# Mutating a nanobody against an Aquificales protein

The target is a copper amine oxidase-like N-terminal domain-containing protein from Aquificales.

Target sequence: MPIKEFGKILNWKLLLLSLFSATALQFYVAVKQKVPFQIEVPIEGIPKGYTVFPEKAIIFGKLSEKLYRQEVLNCFKATVKWEKGKRYLHVEVKVSIPSPFVEIEGVHPQAVQVRPTPF

Starting nanobody, numbered sequentially rather than by an antibody scheme: QVQLVESGGGPVEAGGSLRLSCAASGRTSSISSMAWFRQAPGKEREFLSVLLLEVNYTSIADSVKGRFTMSRDPAKITVYLQMNGLKPEDTAVYYCAANTNPSSPFGNGGPPDADWGQGTQVTVSS

Structure prediction before any mutation:
Amino acid sequence: MPIKEFGKILNWKLLLLSLFSATALQFYVAVKQKVPFQIEVPIEGIPKGYTVFPEKAIIFGKLSEKLYRQEVLNCFKATVKWEKGKRYLHVEVKVSIPSPFVEIEGVHPQAVQVRPTPF
Amino acid sequence: QVQLVESGGGPVEAGGSLRLSCAASGRTSSISSMAWFRQAPGKEREFLSVLLLEVNYTSIADSVKGRFTMSRDPAKITVYLQMNGLKPEDTAVYYCAANTNPSSPFGNGGPPDADWGQGTQVTVSS
Repeated sequence: MPIKEFGKILNWKLLLLSLFSATALQFYVAVKQKVPFQIEVPIEGIPKGYTVFPEKAIIFGKLSEKLYRQEVLNCFKATVKWEKGKRYLHVEVKVSIPSPFVEIEGVHPQAVQVRPTPF
Repeated sequence: QVQLVESGGGPVEAGGSLRLSCAASGRTSSISSMAWFRQAPGKEREFLSVLLLEVNYTSIADSVKGRFTMSRDPAKITVYLQMNGLKPEDTAVYYCAANTNPSSPFGNGGPPDADWGQGTQVTVSS
């Protein structure tokens, strides 16, 4: 192996090791340092002509402190899977944050009452 | 607009126990969560515990889990911090905070718009 290629390979490996070590530390901290959160969101998935009671849900759990920003709160949704003729529907939580960084402890309410829209 | 009064602090010997109380008054119907923090001299404020009132969910910081527990009085807006197995390192001013924002995290700095109590001193002697 030429001496020039050896020095080039060594400098590149040192750079990659440094980037990997820094990234690994940031990932570990982001996964391990979580804070409690709650977020109130509207319940989605309701067709026209109907409403649900209550109309909002509270999603709660723990979230990486490193990732907490106002825009991250928009990554949480509460939905129902519409089923015709059902009086009550279960509330589902949809999260677009990767699972190591968030722990969902629950949603309140877990089910909502379906009602026709009045007048 | 929410007033918070902490009580129950004081001197205690290592290994001892204390129960702190935080009574809320004023516009208490708007409170969504209540939390405990502490600040030792020369250190940053440290999150200890939070109670999310509507869902009755409690979270305790890992640094004090197993020794501290948080509870509430069901009849009024009062929260407690039961502190067991106290160590000299637990010496700090303990603060209660109330937050009206229904979408909020609780980190070590606390919510920026929370109402804070005046604090109660806990001193643990060796």

All structures and binding effects here are computed, not measured.

## P112G

The binder's Pro112, in CDR3, makes no steady contact with the target. Introducing P112G lowers the predicted affinity. Gly112 makes no steady contact either, but the backbone hydrogen bond between binder Ser104 and target Gln38 disappears. Proline's rigidity may help hold the loop in shape.

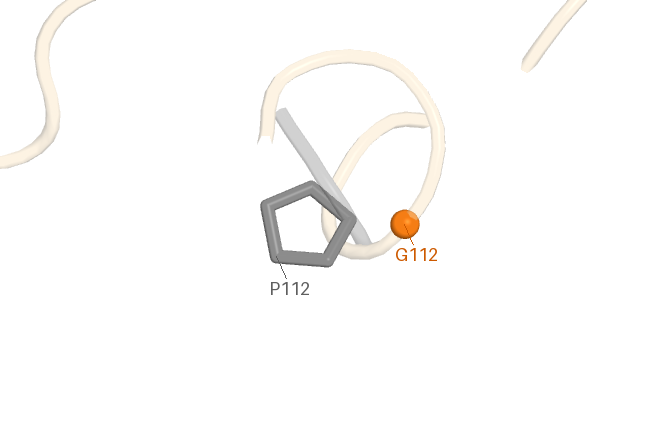
P112G, with no target residue close enough to draw; close-ups show the old side chain in gray, the new in orange and target residues in blue. Throughout, dashed lines are the polar contacts of just the one model drawn; the discussion ignores those that don't recur across predictions.

## V55N

Val55, in the binder's CDR2, rests against target Phe60 and His108. The V55N complex is predicted to be weaker than the running best. Asn55 keeps only His108, and binder Glu54 loses target Ile58. Binder Tyr57 gains a hydrogen bond to target Glu105, and binder Asp62 a salt bridge to target Lys62, but these apparently cannot replace the nonpolar contact.

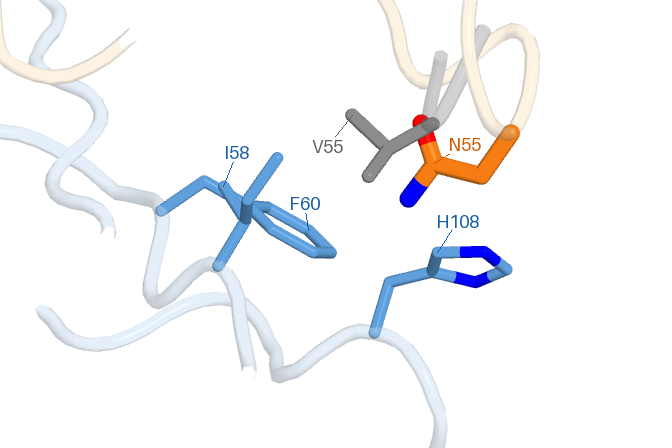
V55N with target Ile58, Phe60 and His108.

## L52Q

Consider L52Q, at a CDR2 leucine lying against target Gln38 and Phe60. Relative to the running best, predicted affinity falls. Gln52 still touches Gln38 and hydrogen-bonds to the target's Phe37 backbone, but loses Phe60. A polar amide probably suits this largely hydrophobic patch less well.

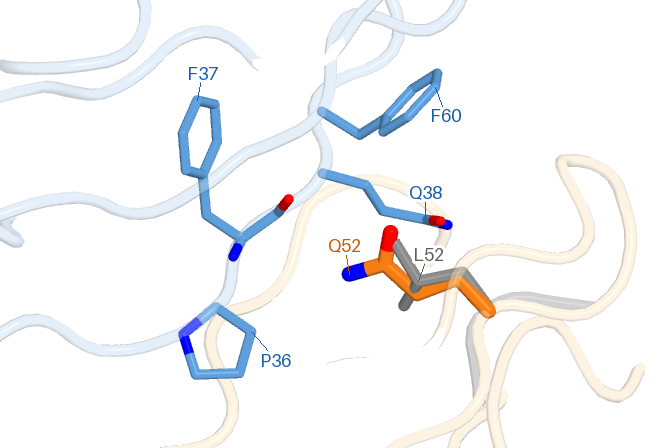
L52Q with target Pro36, Phe37, Gln38 and Phe60.

## S59R

Binder Ser59, in CDR2, sits against target Pro36. Put simply, S59R makes the binder stick far less tightly in the prediction. The variant cannot be placed on the target with confidence, so its contacts are unknown. Arginine may be too large here, and nearby target lysines could repel its charge.

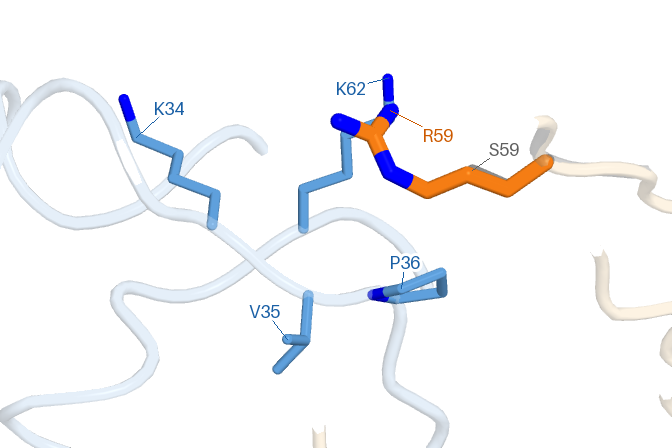
S59R laid onto the earlier design's pose, with target Lys34, Val35, Pro36 and Lys62.

## P105K

The binder's Pro105, in CDR3, contacts Tyr68 in a target helix. Introducing P105K increases the predicted affinity. Lys105 keeps Tyr68 and also reaches target Val35. No salt bridge appears, so the gain may come from lysine's long hydrocarbon stem covering more nonpolar surface. P105K is carried forward.

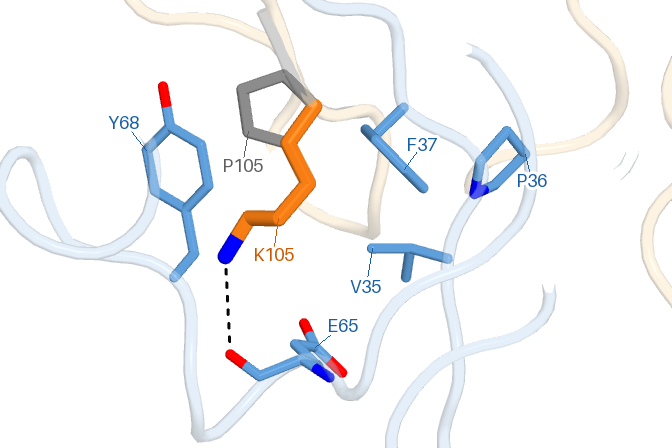
P105K with target Val35, Pro36, Phe37, Glu65 and Tyr68.

## E54Y

Glu54, in the binder's CDR2, touches target Ile58 and His108. The E54Y variant is predicted to bind about as tightly as the running best. Tyr54 keeps Ile58 but loses His108, while binder Lys105 picks up target Phe37. These changes may offset each other, and Glu54 stays.

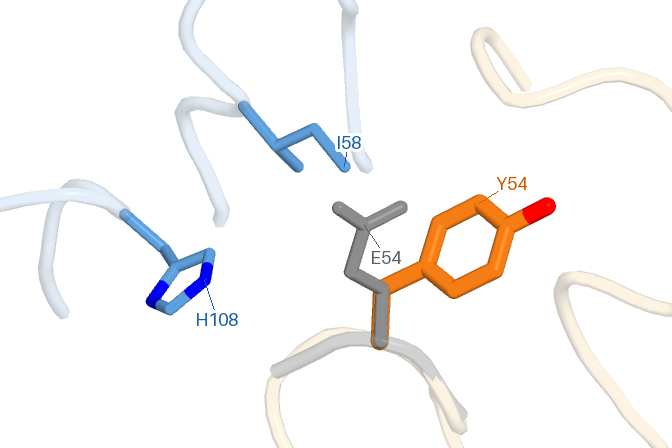
E54Y with target Ile58 and His108.

## F106Y

Consider F106Y in CDR3, where binder Phe106 leans on target Pro36 and shares a backbone hydrogen bond with it. Predicted affinity is neither clearly raised nor lowered. Tyr106 preserves both interactions, though binder Leu52 loses target Phe60. The added hydroxyl finds no partner and seems to offer little, so Phe106 stays.

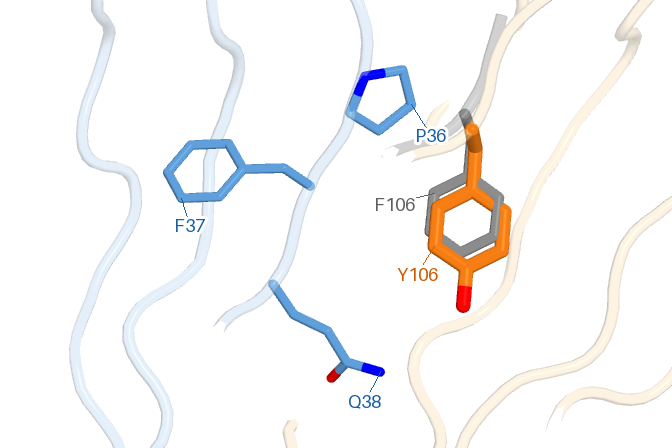
F106Y with target Pro36, Phe37 and Gln38.

## S33W

Binder Ser33, in CDR1, only grazes target Gln38. With S33W, the binder is expected to stick much as before. Despite its size, Trp33 also just brushes Gln38. Elsewhere, binder Pro102 gains a backbone hydrogen bond to Gln38, and binder Lys105 touches target Phe37 and bonds to the target's Leu67 backbone, while binder Leu52 loses target Phe60. These shifts bring no clear benefit, and the mutation is dropped.

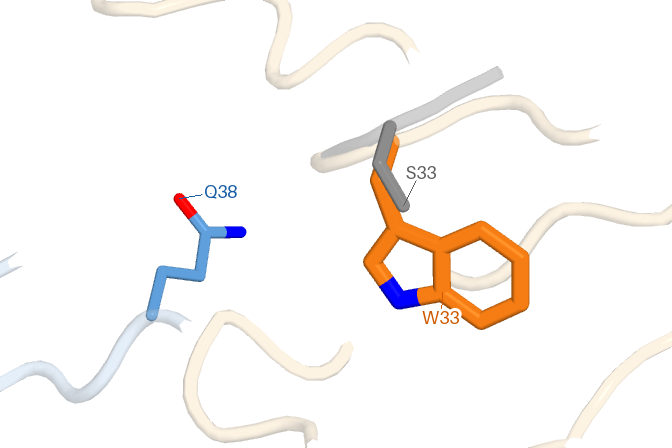
S33W with target Gln38.

## L52F

The binder's Leu52 lies against target Gln38 and Phe60. Introducing L52F increases the predicted affinity. Phe52 gives up Phe60 but spans target Pro36, Phe37 and Gln38, while binder Phe106 no longer rests against Pro36. A broad, flat ring probably covers this strand better than leucine or glutamine does. L52F joins P105K in the running best.

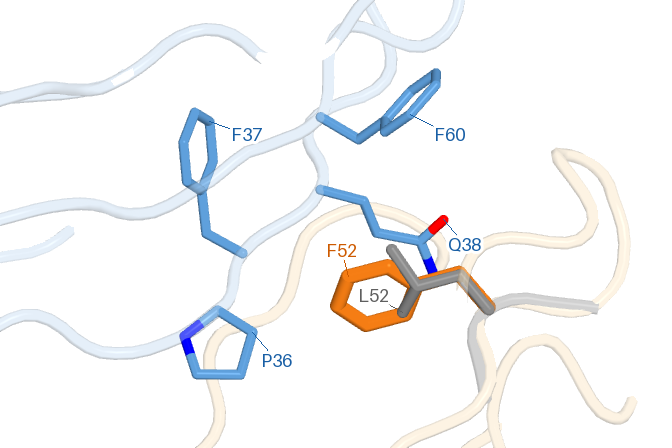
L52F with target Pro36, Phe37, Gln38 and Phe60.

## P111G

Binder Pro111, in CDR3, has no lasting contact with the target. The P111G complex is predicted to be about as tight as the running best. Gly111 likewise stays clear, and other contacts are unchanged. This proline's ring appears more dispensable than that of its neighbor Pro112, but without a gain, Pro111 stays.

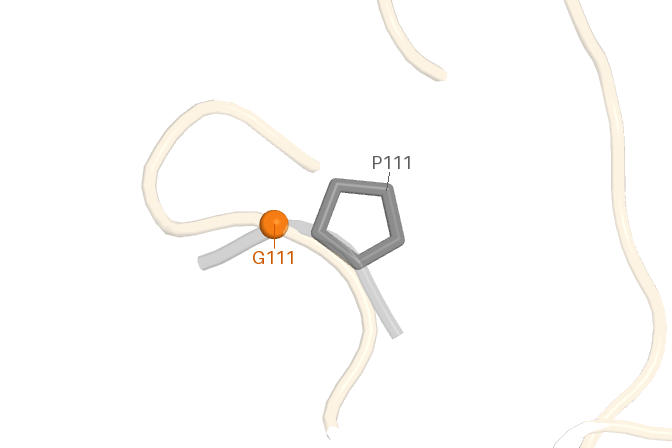
P111G, with no target residue near enough to draw.

## E54K

Consider E54K, which reverses the charge of the binder glutamate touching target Ile58 and His108. Relative to the running best, predicted affinity rises. Lys54 touches the same residues, while binder Lys105 gains target Leu63 and hydrogen bonds to the backbones of target Tyr68 and Gln70. The new charge may seat the binder more favorably, although local contacts do not explain the gain. E54K is carried forward.

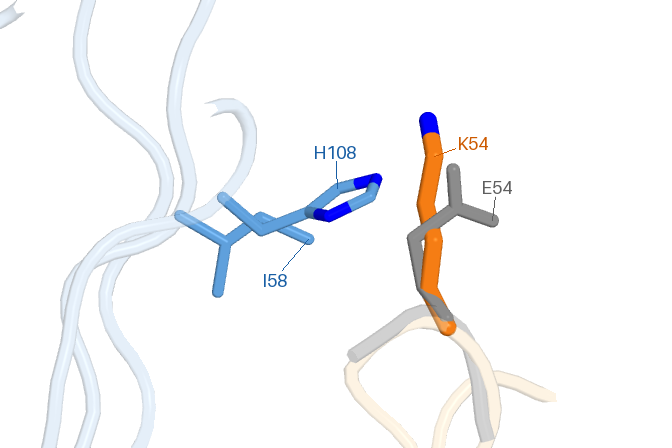
E54K with target Ile58 and His108.

## P102I

The binder's Pro102, in CDR3, rests against target Glu40. Put simply, P102I loosens the predicted grip. Ile102 keeps Glu40 and adds target Ile58 and a backbone hydrogen bond to target Gln38, while binder Lys105 gains target Val35. However, binder Ser32 loses its hydrogen bond to Gln38, binder Lys54 loses target His108, and Lys105 loses its bond to the target's Leu67 backbone. Replacing the rigid proline may unsettle the wider fit.

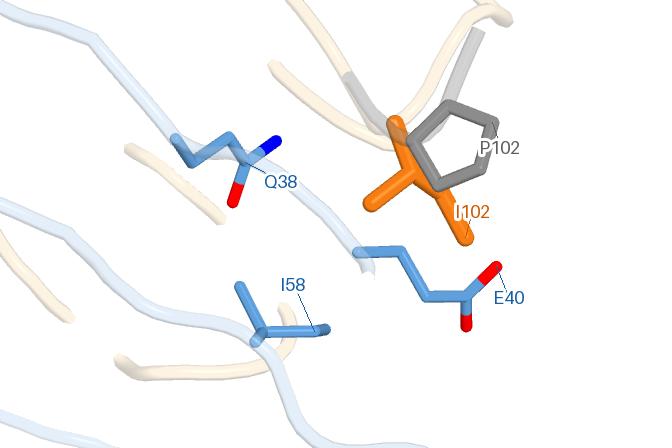
P102I with target Gln38, Glu40 and Ile58.

## P111F

In the running best, binder Pro111 now lightly brushes target Tyr68. Introducing P111F decreases the predicted affinity. Phe111 gets no better hold on Tyr68, and the backbone hydrogen bonds from binder Gly107 and Asn108 to target Tyr68 and Arg69, respectively, are lost. Since glycine was tolerated, added bulk disturbing the loop is a likelier cause than the loss of proline.

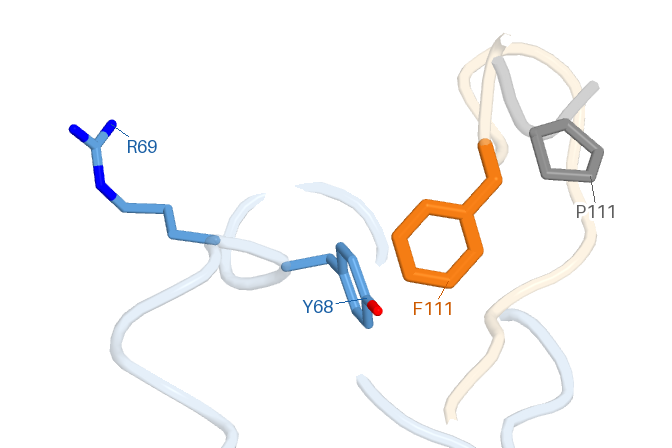
P111F with target Tyr68 and Arg69.

## F52M

Binder Phe52 covers target Pro36, Phe37 and Gln38. The F52M complex is predicted to be far weaker than the running best. Met52 touches the same residues, so its partners alone do not explain the drop. Binder Lys54 loses target His108, and binder Lys105 trades target Leu63 and its bond to the Leu67 backbone for target Val35. Binder Phe106 regains Pro36. Flexible methionine may support this arrangement less well than a rigid ring.

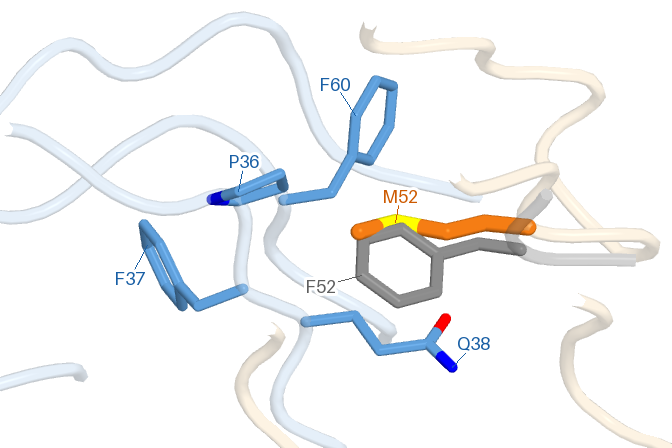
F52M with target Pro36, Phe37, Gln38 and Phe60.

## K54F

Consider K54F, at the binder lysine contacting target Ile58 and His108. Predicted affinity is lowered. Like tyrosine before it, Phe54 keeps only Ile58. Binder Ser104 gains a hydrogen bond to target Gln38, and binder Lys105 gains target Val35, but Lys105 loses target Leu63 and its bonds to the target's Leu67 and Tyr68 backbones. Since glutamate and tyrosine fared alike, lysine's advantage may lie in combining reach with positive charge.

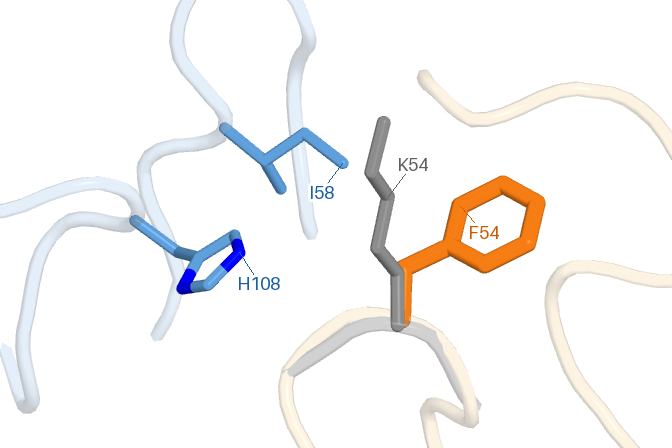
K54F with target Ile58 and His108.

## The overall best design

The best design carries L52F, E54K and P105K. It is predicted to bind far better than the starting nanobody, with a confidently modelled interface.

Final sequence: QVQLVESGGGPVEAGGSLRLSCAASGRTSSISSMAWFRQAPGKEREFLSVLFLKVNYTSIADSVKGRFTMSRDPAKITVYLQMNGLKPEDTAVYYCAANTNPSSKFGNGGPPDADWGQGTQVTVSS

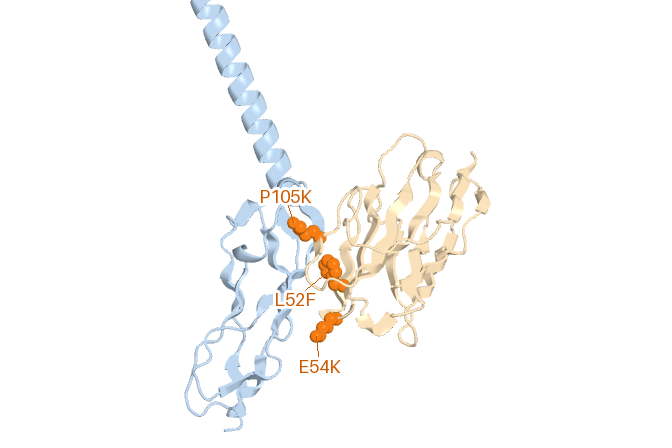
The final complex, with the target in pale blue, the binder in pale orange and side chains that differ from the start as orange spheres.

## What this target wants from a binder

The predictions favor nonpolar cover for the target's exposed strands. Binder position 52 does best with phenylalanine over target Pro36 to Gln38, and position 55 with hydrophobic valine against target Ile58, Phe60 and His108. Lysine is favored at binder position 54, beside the same isoleucine and histidine. It is also favored at 105, where it lies against target Phe37, Leu63 and Tyr68 and bonds to the backbone of target Leu67, Tyr68 and Gln70.

CDR3 also holds the target through its own backbone. Binder Ser104 and Phe106 pair with target Gln38 and Pro36, while binder Gly107, Asn108 and Gly110 engage target Tyr68 and Arg69. The predictions favor keeping binder Pro102 and Pro112, probably to preserve this shape, and small residues at 59 and 111.

Above all, they disfavor arginine at binder position 59 and methionine at 52, followed by polar amides at 52 or 55 and phenylalanine at 54 or 111. Larger aromatic side chains at 33 and 106 bring no clear predicted gain.